A glutamate on a strand of TonB, an energy transducer from Stenotrophomonas, stood out at the site contacted by this antibody Fv: several heavy-chain side chains met at this one acidic residue. Every structure and effect on binding here was a computed estimate, never a measurement.

Target: MSAAERRVYLLQEQAHAIALATEGQSPDARLAETYASVDAASQHLYPVQLDDRRRPERGDGTAIIFVRVDEHGNHDGAELVRGSGSAALDEAAVQATTRWRYTAASRDGVPVPGIVRIMVSLDEL

Starting antibody: VH: QVQLQESGPGLVKPSQTLSLTCTVSAYSITVIRQLNWIRQHPGKGLEWIGYIHYNGNTNYNPSLKSRVTISRDTSKNQFSLKLSSVTAADTAVYYCARLSVFMGFASWGQGTTLTVSS VL: DIQMTQSPSSLSASVGDRVTITCRASQNISSSLAWYQQKPGKVPKPLIYSASSLVSGVPSRFSGSGSGTDFTLTISSLQPEDVATYFCHQSHSSPYTFGAGTKLELK

The two are predicted to dock like this:
Amino acid sequence: MSAAERRVYLLQEQAHAIALATEGQSPDARLAETYASVDAASQHLYPVQLDDRRRPERGDGTAIIFVRVDEHGNHDGAELVRGSGSAALDEAAVQATTRWRYTAASRDGVPVPGIVRIMVSLDEL
Amino acid sequence: QVQLQESGPGLVKPSQTLSLTCTVSAYSITVIRQLNWIRQHPGKGLEWIGYIHYNGNTNYNPSLKSRVTISRDTSKNQFSLKLSSVTAADTAVYYCARLSVFMGFASWGQGTTLTVSS
Amino acid sequence: DIQMTQSPSSLSASVGDRVTITCRASQNISSSLAWYQQKPGKVPKPLIYSASSLVSGVPSRFSGSGSGTDFTLTISSLQPEDVATYFCHQSHSSPYTFGAGTKLELK
Repeated sequence: MSAAERRVYLLQEQAHAIALATEGQSPDARLAETYASVDAASQHLYPVQLDDRRRPERGDGTAIIFVRVDEHGNHDGAELVRGSGSAALDEAAVQATTRWRYTAASRDGVPVPGIVRIMVSLDEL
Repeated sequence: QVQLQESGPGLVKPSQTLSLTCTVSAYSITVIRQLNWIRQHPGKGLEWIGYIHYNGNTNYNPSLKSRVTISRDTSKNQFSLKLSSVTAADTAVYYCARLSVFMGFASWGQGTTLTVSS
Repeated sequence: DIQMTQSPSSLSASVGDRVTITCRASQNISSSLAWYQQKPGKVPKPLIYSASSLVSGVPSRFSGSGSGTDFTLTISSLQPEDVATYFCHQSHSSPYTFGAGTKLELK
């Protein structure tokens, strides 16, 4: 995927995440006042673990994962939207997201479903 | 890179139970939001059968609910469909499909044809 | 149950034509509508999600519009490879339902 295609893809994914957060409301209310988020302390307690940290010949060593967070703050599925070039990193990163804590998105003080974008890079392990 | 592959008998006699299995690769089924069964009758549109959520909860099309069971085996990374008391009306191509967290049914198996015949 | 009424059921058009296919939901489904393309003997391929968002890799001649109950798939300039059956699908509430399909053929 080219850099331009990647940027268009990421913008489309953000718009879709906002639409999911506002489903069942007017179009003007679809923008969440707060986005879903991941608790950094829980990421520190349960870091991505990877034995083989060799850089892949393909890819830039960064995985991008979308995590759906329901209106109760629970993990409601994860999806690798951009591979790092390392299958081991990609798998480890996706699995790690299930151990973290999340805060739901909100609209007018009401919790709604949302998407959290998770980036995991070999350089930061 | 999620890949899905259906397997099953191809031919089933009326009143028997259809049993299909979908093997999922690349991702653990414990993180895929919904794993679905969808069928397509000859020359017709698509009918949603049901799903199993990654938390284990199931949801079935009311039109089929009395005959449908969807289950999973997380150790084999598989999920399965059982449809009881089949008739000729159940002849269709059966697909397993992954519901994306942001796109509809983004990943489909290649489908397996089931024929119900005497 | 939410019924999806798709029209027309079949359509013939020439290369270069603007093609419009519609889908009407029996209840408000907000923007929880997707469009799929299916060629003979092939699995359905996603085109549009959330009513108007183009799936990556789908040609820009495809577009979707609408919200609530009325939705449209548009092909701005028909190409020979666009011959297929097109389905809409709602994911607003269970049971998930599909339109009956629109068979698009070349004149």

Numbering runs sequentially along each chain. Antibody residues are marked heavy or light, and all others, including that glutamate, Glu79, belong to TonB. The starting antibody was the first lead.

## Heavy 31

The first substitution was heavy valine 31 to leucine. The valine packed against Val94 and shared a backbone hydrogen bond with Ala78. Following this change, the complex was predicted to be less stable. No reliable pose emerged, perhaps because the longer side chain did not fit.

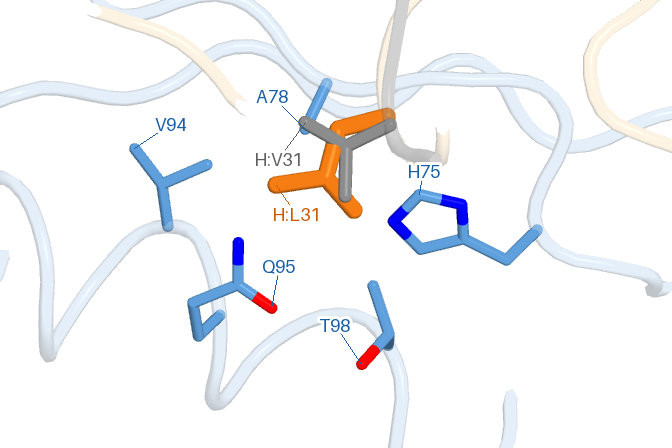
Heavy valine 31 to leucine, overlaid on the earlier pose near Ala78 and Val94, with the old side chain gray, the new orange and target residues blue. Here and below, any dashes link polar atoms that lie close in one sampled model; some don't hold up in repeat predictions, and the text doesn't count them.

## Heavy 102 and 103, light 31

This variant combined heavy phenylalanine 102 to lysine, heavy methionine 103 to serine and light serine 31 to tryptophan. The phenylalanine lay against Phe66, Glu79 and Val81, the methionine grazed Glu79, and the serine grazed Arg30. It was expected to bind more weakly than the current lead. Its placement was uncertain, and no substitution could be singled out.

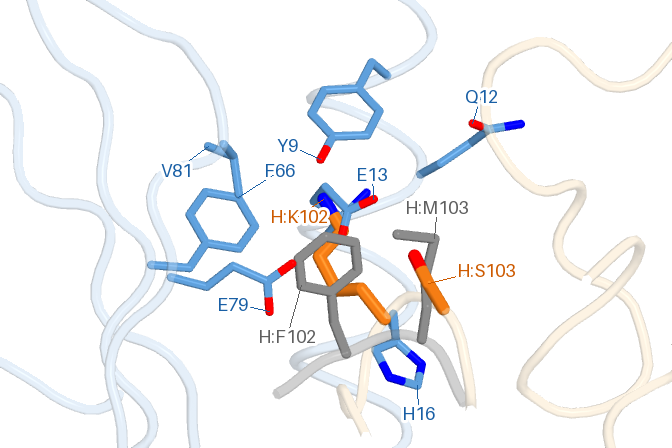
Heavy lysine 102 and serine 103, overlaid near Phe66, Glu79 and Val81.

## Heavy 102

Heavy phenylalanine 102 to lysine was then tried alone, replacing the ring beside Phe66 and Val81. Once it was made, the predicted grip loosened. No dependable pose remained, and a charge probably suited these hydrophobic neighbors poorly.

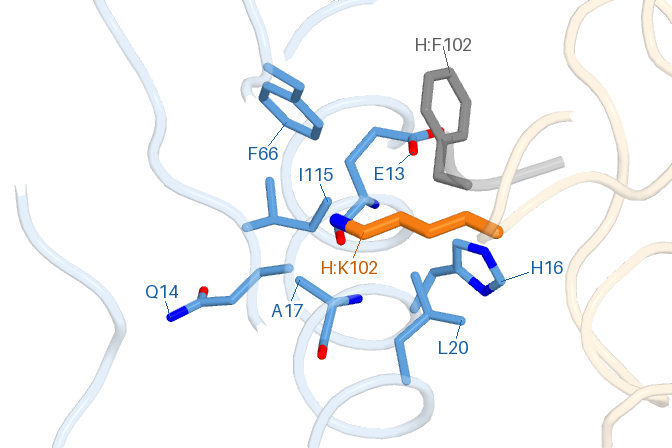
Heavy lysine 102, overlaid near Phe66 and Ile115.

## Heavy 28 and 100, light 49

Heavy serine 28 to phenylalanine came with heavy serine 100 to glutamate and light tyrosine 49 to asparagine. The old residues respectively brushed Gln95, hydrogen-bonded to Glu79, and brushed Glu13 and His16. With these changes, the complex was expected to form less readily. The pose was unresolved, with repulsion from Glu79 one plausible cause.

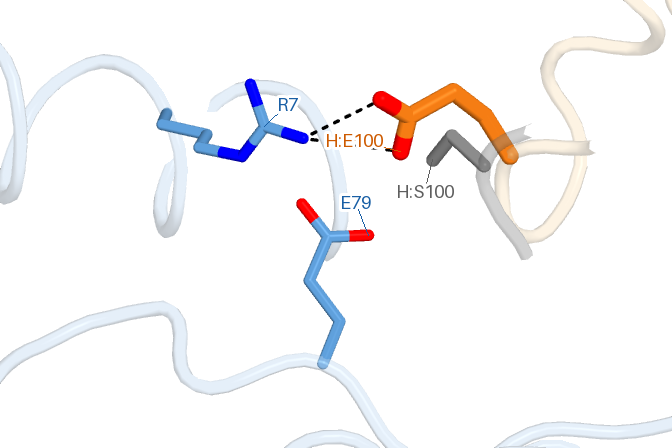
Heavy glutamate 100 with Arg7 and Glu79.

## Heavy 31 and 54, light 92

Next came heavy valine 31 to glycine, heavy tyrosine 54 to histidine and light histidine 92 to tyrosine. The valine touched Ala78 and Val94, the tyrosine hydrogen-bonded to His75 and covered His75 through Gly77, and the histidine had no regular partner. Predicted binding was weaker. No clear pose formed, possibly because glycine gave up the packing on Val94.

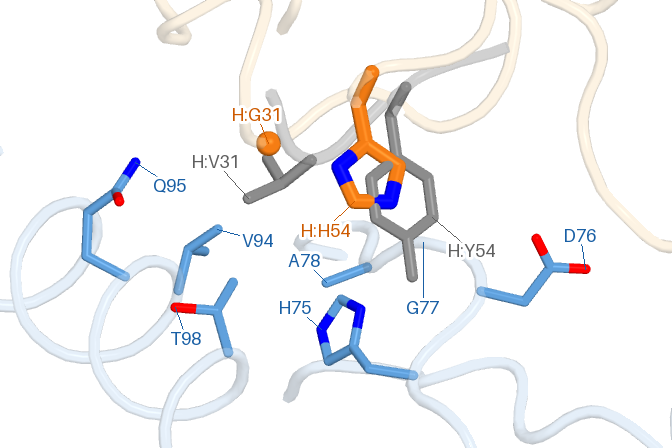
Heavy glycine 31 and histidine 54, overlaid near His75 and Val94.

## Heavy 28, light 49

Heavy serine 28 to leucine and light tyrosine 49 to phenylalanine altered glancing contacts with Gln95 and with Glu13 and His16, respectively. The modelled complex was less stable. It lacked a trustworthy pose, which such faint contacts did not explain.

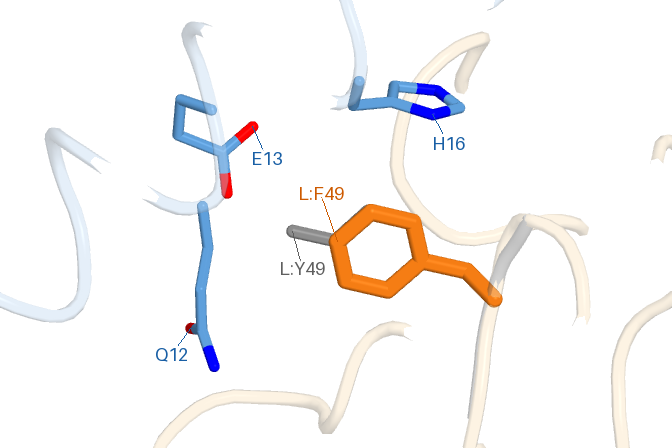
Light phenylalanine 49, overlaid near Glu13 and His16.

## Heavy 54, light 50 and 91

Heavy tyrosine 54 to glutamate replaced the ring over His75 and Asp76, alongside light serine 50 to glutamine and light serine 91 to glutamate, neither in steady contact. One would have expected this variant to bind more weakly. It could not be placed reliably, and Asp76 may have repelled the nearby acid.

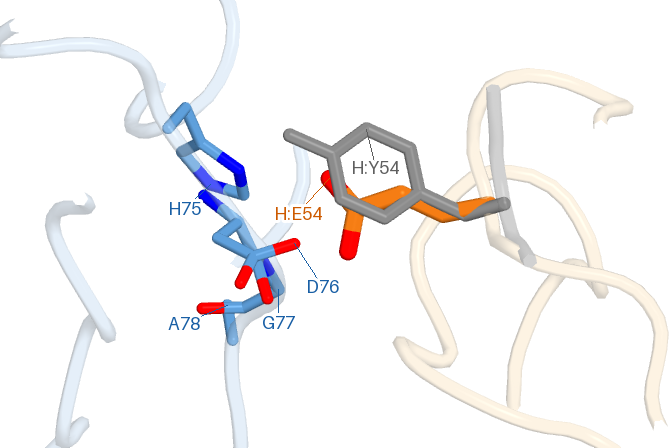
Heavy glutamate 54, overlaid near His75 and Asp76.

## Heavy 101 and 102, light 92

The substitutions were heavy valine 101 to tyrosine, heavy phenylalanine 102 to histidine and light histidine 92 to asparagine. The valine nestled among Arg68, Gly77, Glu79 and Ile115, the phenylalanine met Phe66, and the histidine was free of TonB. The computed grip was looser. No pose was convincing, perhaps because tyrosine crowded the valine's niche.

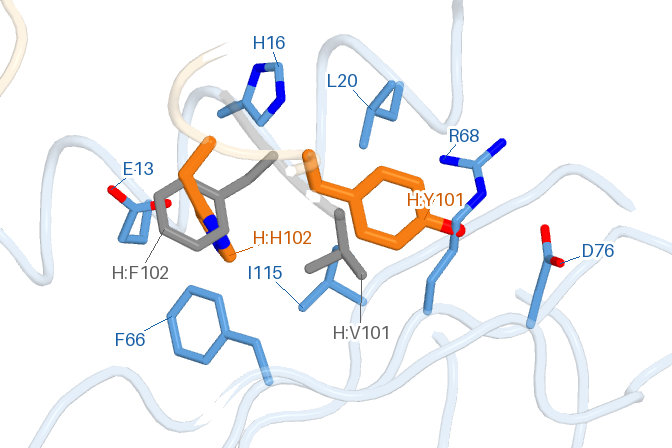
Heavy tyrosine 101 and histidine 102, overlaid near Phe66, Arg68 and Ile115.

## Light 54

Light leucine 54 to glutamine changed a residue with no lasting contact. The complex was predicted to form about as readily. The pose shifted, but glutamine found no partner either, and the current lead stayed.

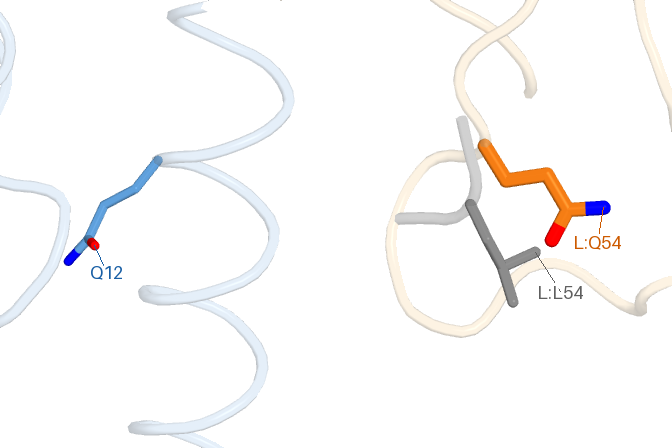
Light glutamine 54 with Gln12.

## Heavy 27, light 30 and 50

Heavy tyrosine 27 to valine joined light serine 30 to tyrosine and light serine 50 to glutamine. The old tyrosine packed against Leu80 and hydrogen-bonded to its backbone, while light Ser30 skimmed Glu23 and Gly24 and light Ser50 had no partner. Predicted binding was about the same. In a shifted pose, light Gln50 met Ile18 and light Tyr30 grazed Gln25, perhaps offsetting the lost Leu80 contacts. The starting antibody remained the current lead.

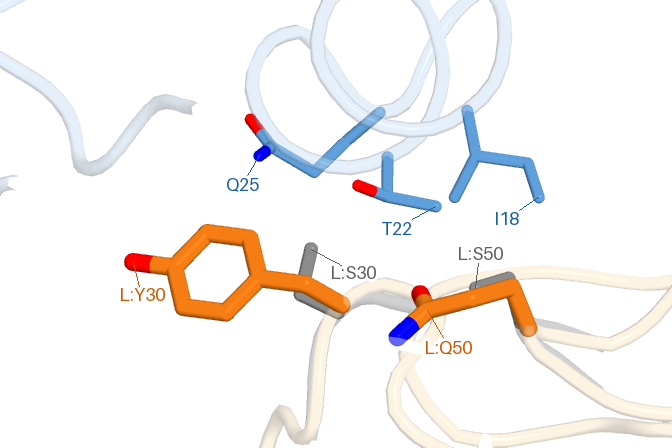
Light tyrosine 30 and glutamine 50 near Ile18 and Gln25, with the old binder overlaid.

## Heavy 103, light 53

Heavy methionine 103 to aspartate was paired with light serine 53 to phenylalanine. Only the methionine had touched TonB, lightly, at Glu79. The modelled complex was more stable, and this became the current lead. The pose moved and heavy Ser100 lost its hydrogen bond, but the aspartate formed a salt bridge with Arg68. That bridge was the likelier contributor, since the phenylalanine made no steady contact.

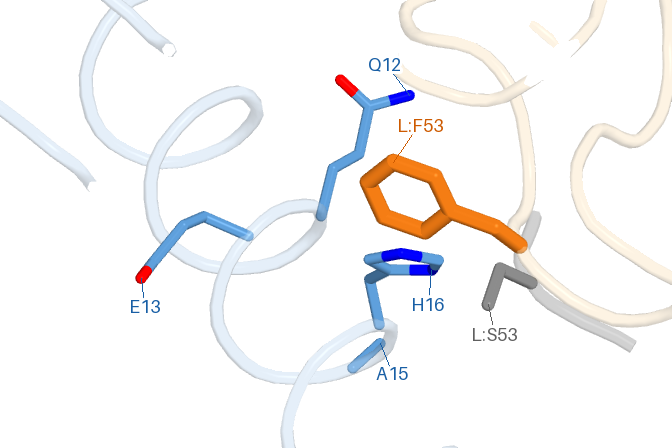
Light phenylalanine 53 near Gln12 and His16, with the old binder overlaid.

## Heavy 103, light 52

Heavy aspartate 103 to serine replaced the partner of Arg68, while light serine 52 to threonine changed a noncontacting residue. The variant was expected to bind more weakly. Heavy Ser103 only brushed Arg68 in a shifted pose and the threonine stayed clear, suggesting that the charge mattered.

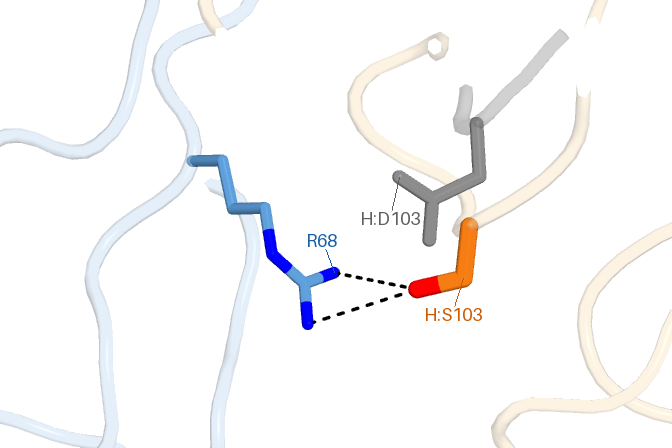
Heavy serine 103 with Arg68.

## Heavy 33, 98 and 101

This variant carried heavy arginine 33 to histidine, heavy arginine 98 to lysine and heavy valine 101 to proline. The arginines formed salt bridges with Asp76 and Glu79, respectively, and the valine packed centrally, its backbone bonded to Arg68. The predicted grip was far looser. No credible pose survived. Proline cannot donate a backbone hydrogen bond, though any of the substitutions might have been responsible.

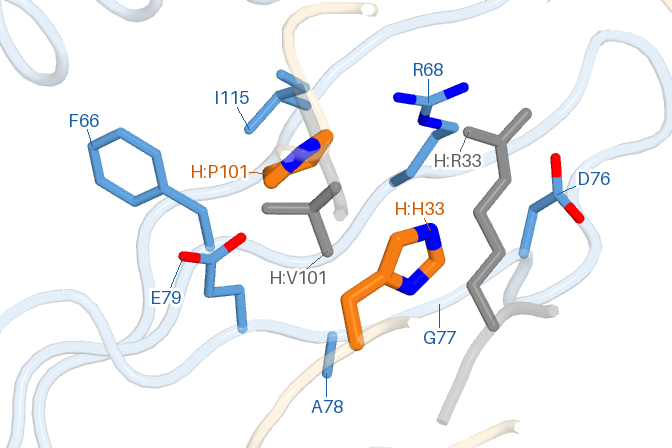
Heavy histidine 33 and proline 101 with Arg68, Asp76 and Glu79.

## Heavy 54

Heavy tyrosine 54 to histidine returned on its own. The tyrosine rested on His75 and Asp76 and bonded to the His75 backbone. The complex was expected to form more readily, making this the current lead. Histidine kept those contacts, while a shift drew heavy Val101 off Ile115, so the contacts left the gain unexplained.

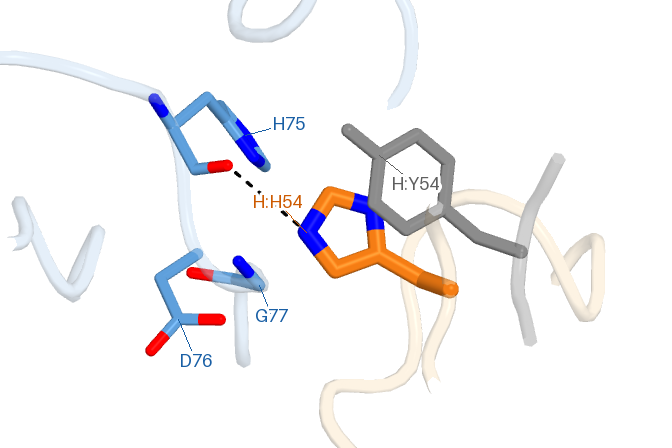
Heavy histidine 54 with His75, Asp76 and Gly77.

## Heavy 100

Heavy serine 100 to valine altered a residue that now only grazed Glu79. Predicted binding was far weaker. The pose became uncertain, suggesting that this position needed something small and polar.

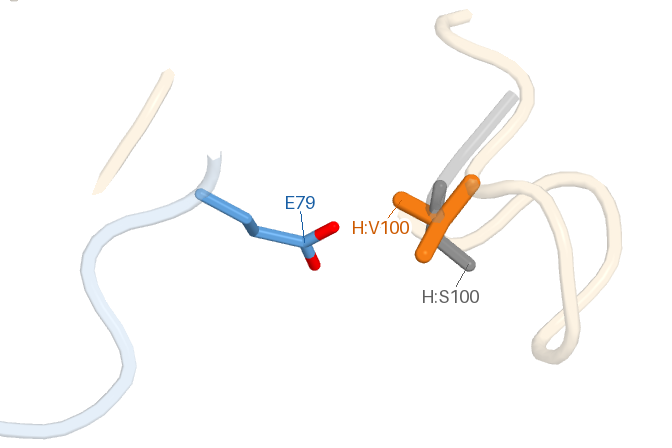
Heavy valine 100, overlaid near Glu79.

## Heavy 98, light 53 and 92

Heavy arginine 98 to tryptophan accompanied light phenylalanine 53 back to serine and light histidine 92 to tyrosine. Only the arginine had a steady contact, its salt bridge to Glu79. The computed complex was more stable, and the variant became the current lead.

Tryptophan packed against Glu79, while both light residues stayed clear. As the pose shifted, heavy Tyr27 and heavy Ser100 regained hydrogen bonds to Leu80 and Glu79, and heavy Val101 met Gly77, although heavy His54 left Asp76. Better seating may have outweighed the lost bridge, but no substitution was isolated.

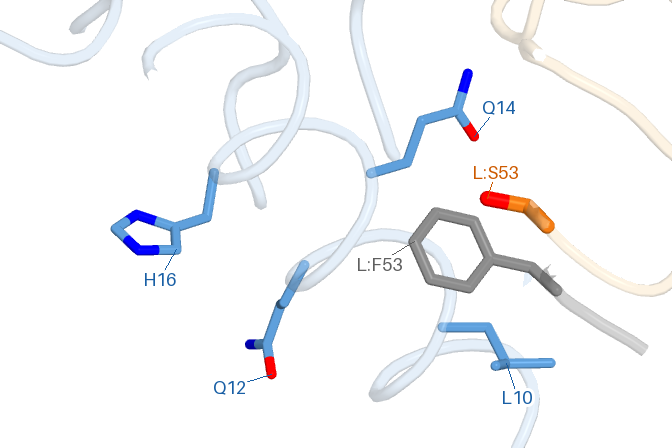
Light phenylalanine 53 to serine, with Gln12 and His16.

## Light 95

Light proline 95 to serine changed a residue away from TonB. One would have expected weaker binding than with the current lead. Serine made no steady contact, but heavy Ser100 lost its bond to Glu79 and heavy Val101 left Gly77. The rigid proline may have supported the pose indirectly.

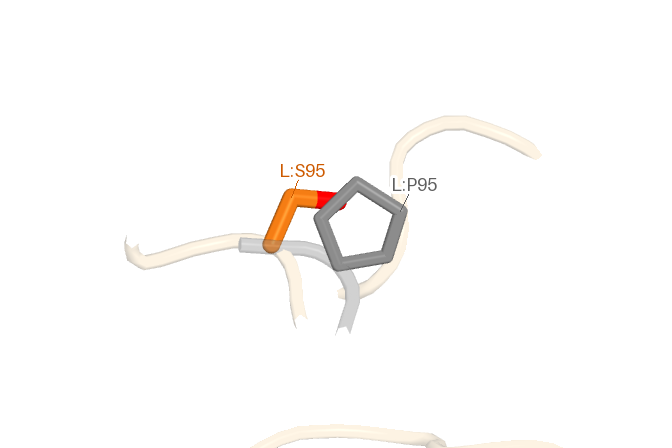
Light serine 95, with no target residue close enough to draw.

## What the predictions favored

The best design carried heavy His54, heavy Trp98, heavy Asp103 and light Tyr92. It was predicted to bind far better than the start, with moderate confidence in its interface.

Final antibody: VH: QVQLQESGPGLVKPSQTLSLTCTVSAYSITVIRQLNWIRQHPGKGLEWIGYIHHNGNTNYNPSLKSRVTISRDTSKNQFSLKLSSVTAADTAVYYCAWLSVFDGFASWGQGTTLTVSS VL: DIQMTQSPSSLSASVGDRVTITCRASQNISSSLAWYQQKPGKVPKPLIYSASSLVSGVPSRFSGSGSGTDFTLTISSLQPEDVATYFCHQSYSSPYTFGAGTKLELK

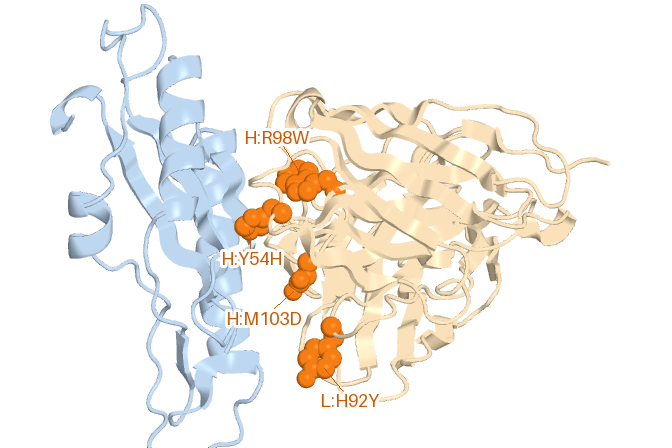
The final complex, with TonB pale blue, the antibody pale orange and changed side chains as orange spheres.

The heavy chain carried the interface. The predictions favored an acid at heavy 103 facing Arg68, histidine at heavy 54 against His75, and small, polar serine at heavy 100 beside Glu79, where tryptophan at heavy 98 could also pack. They retained compact valines at heavy 31 and 101, both making backbone hydrogen bonds, and an aromatic ring at heavy 102 against Phe66. Heavy Arg33 and heavy His53 engaged Asp76, while heavy Tyr27 met Leu80.

The clearest substitutions to avoid were leucine at heavy 31, valine at heavy 100, lysine at heavy 102 and serine at light 95. Acids facing Asp76 or Glu79, and tyrosine or proline at heavy 101, also looked unfavorable, though only in combination with other changes.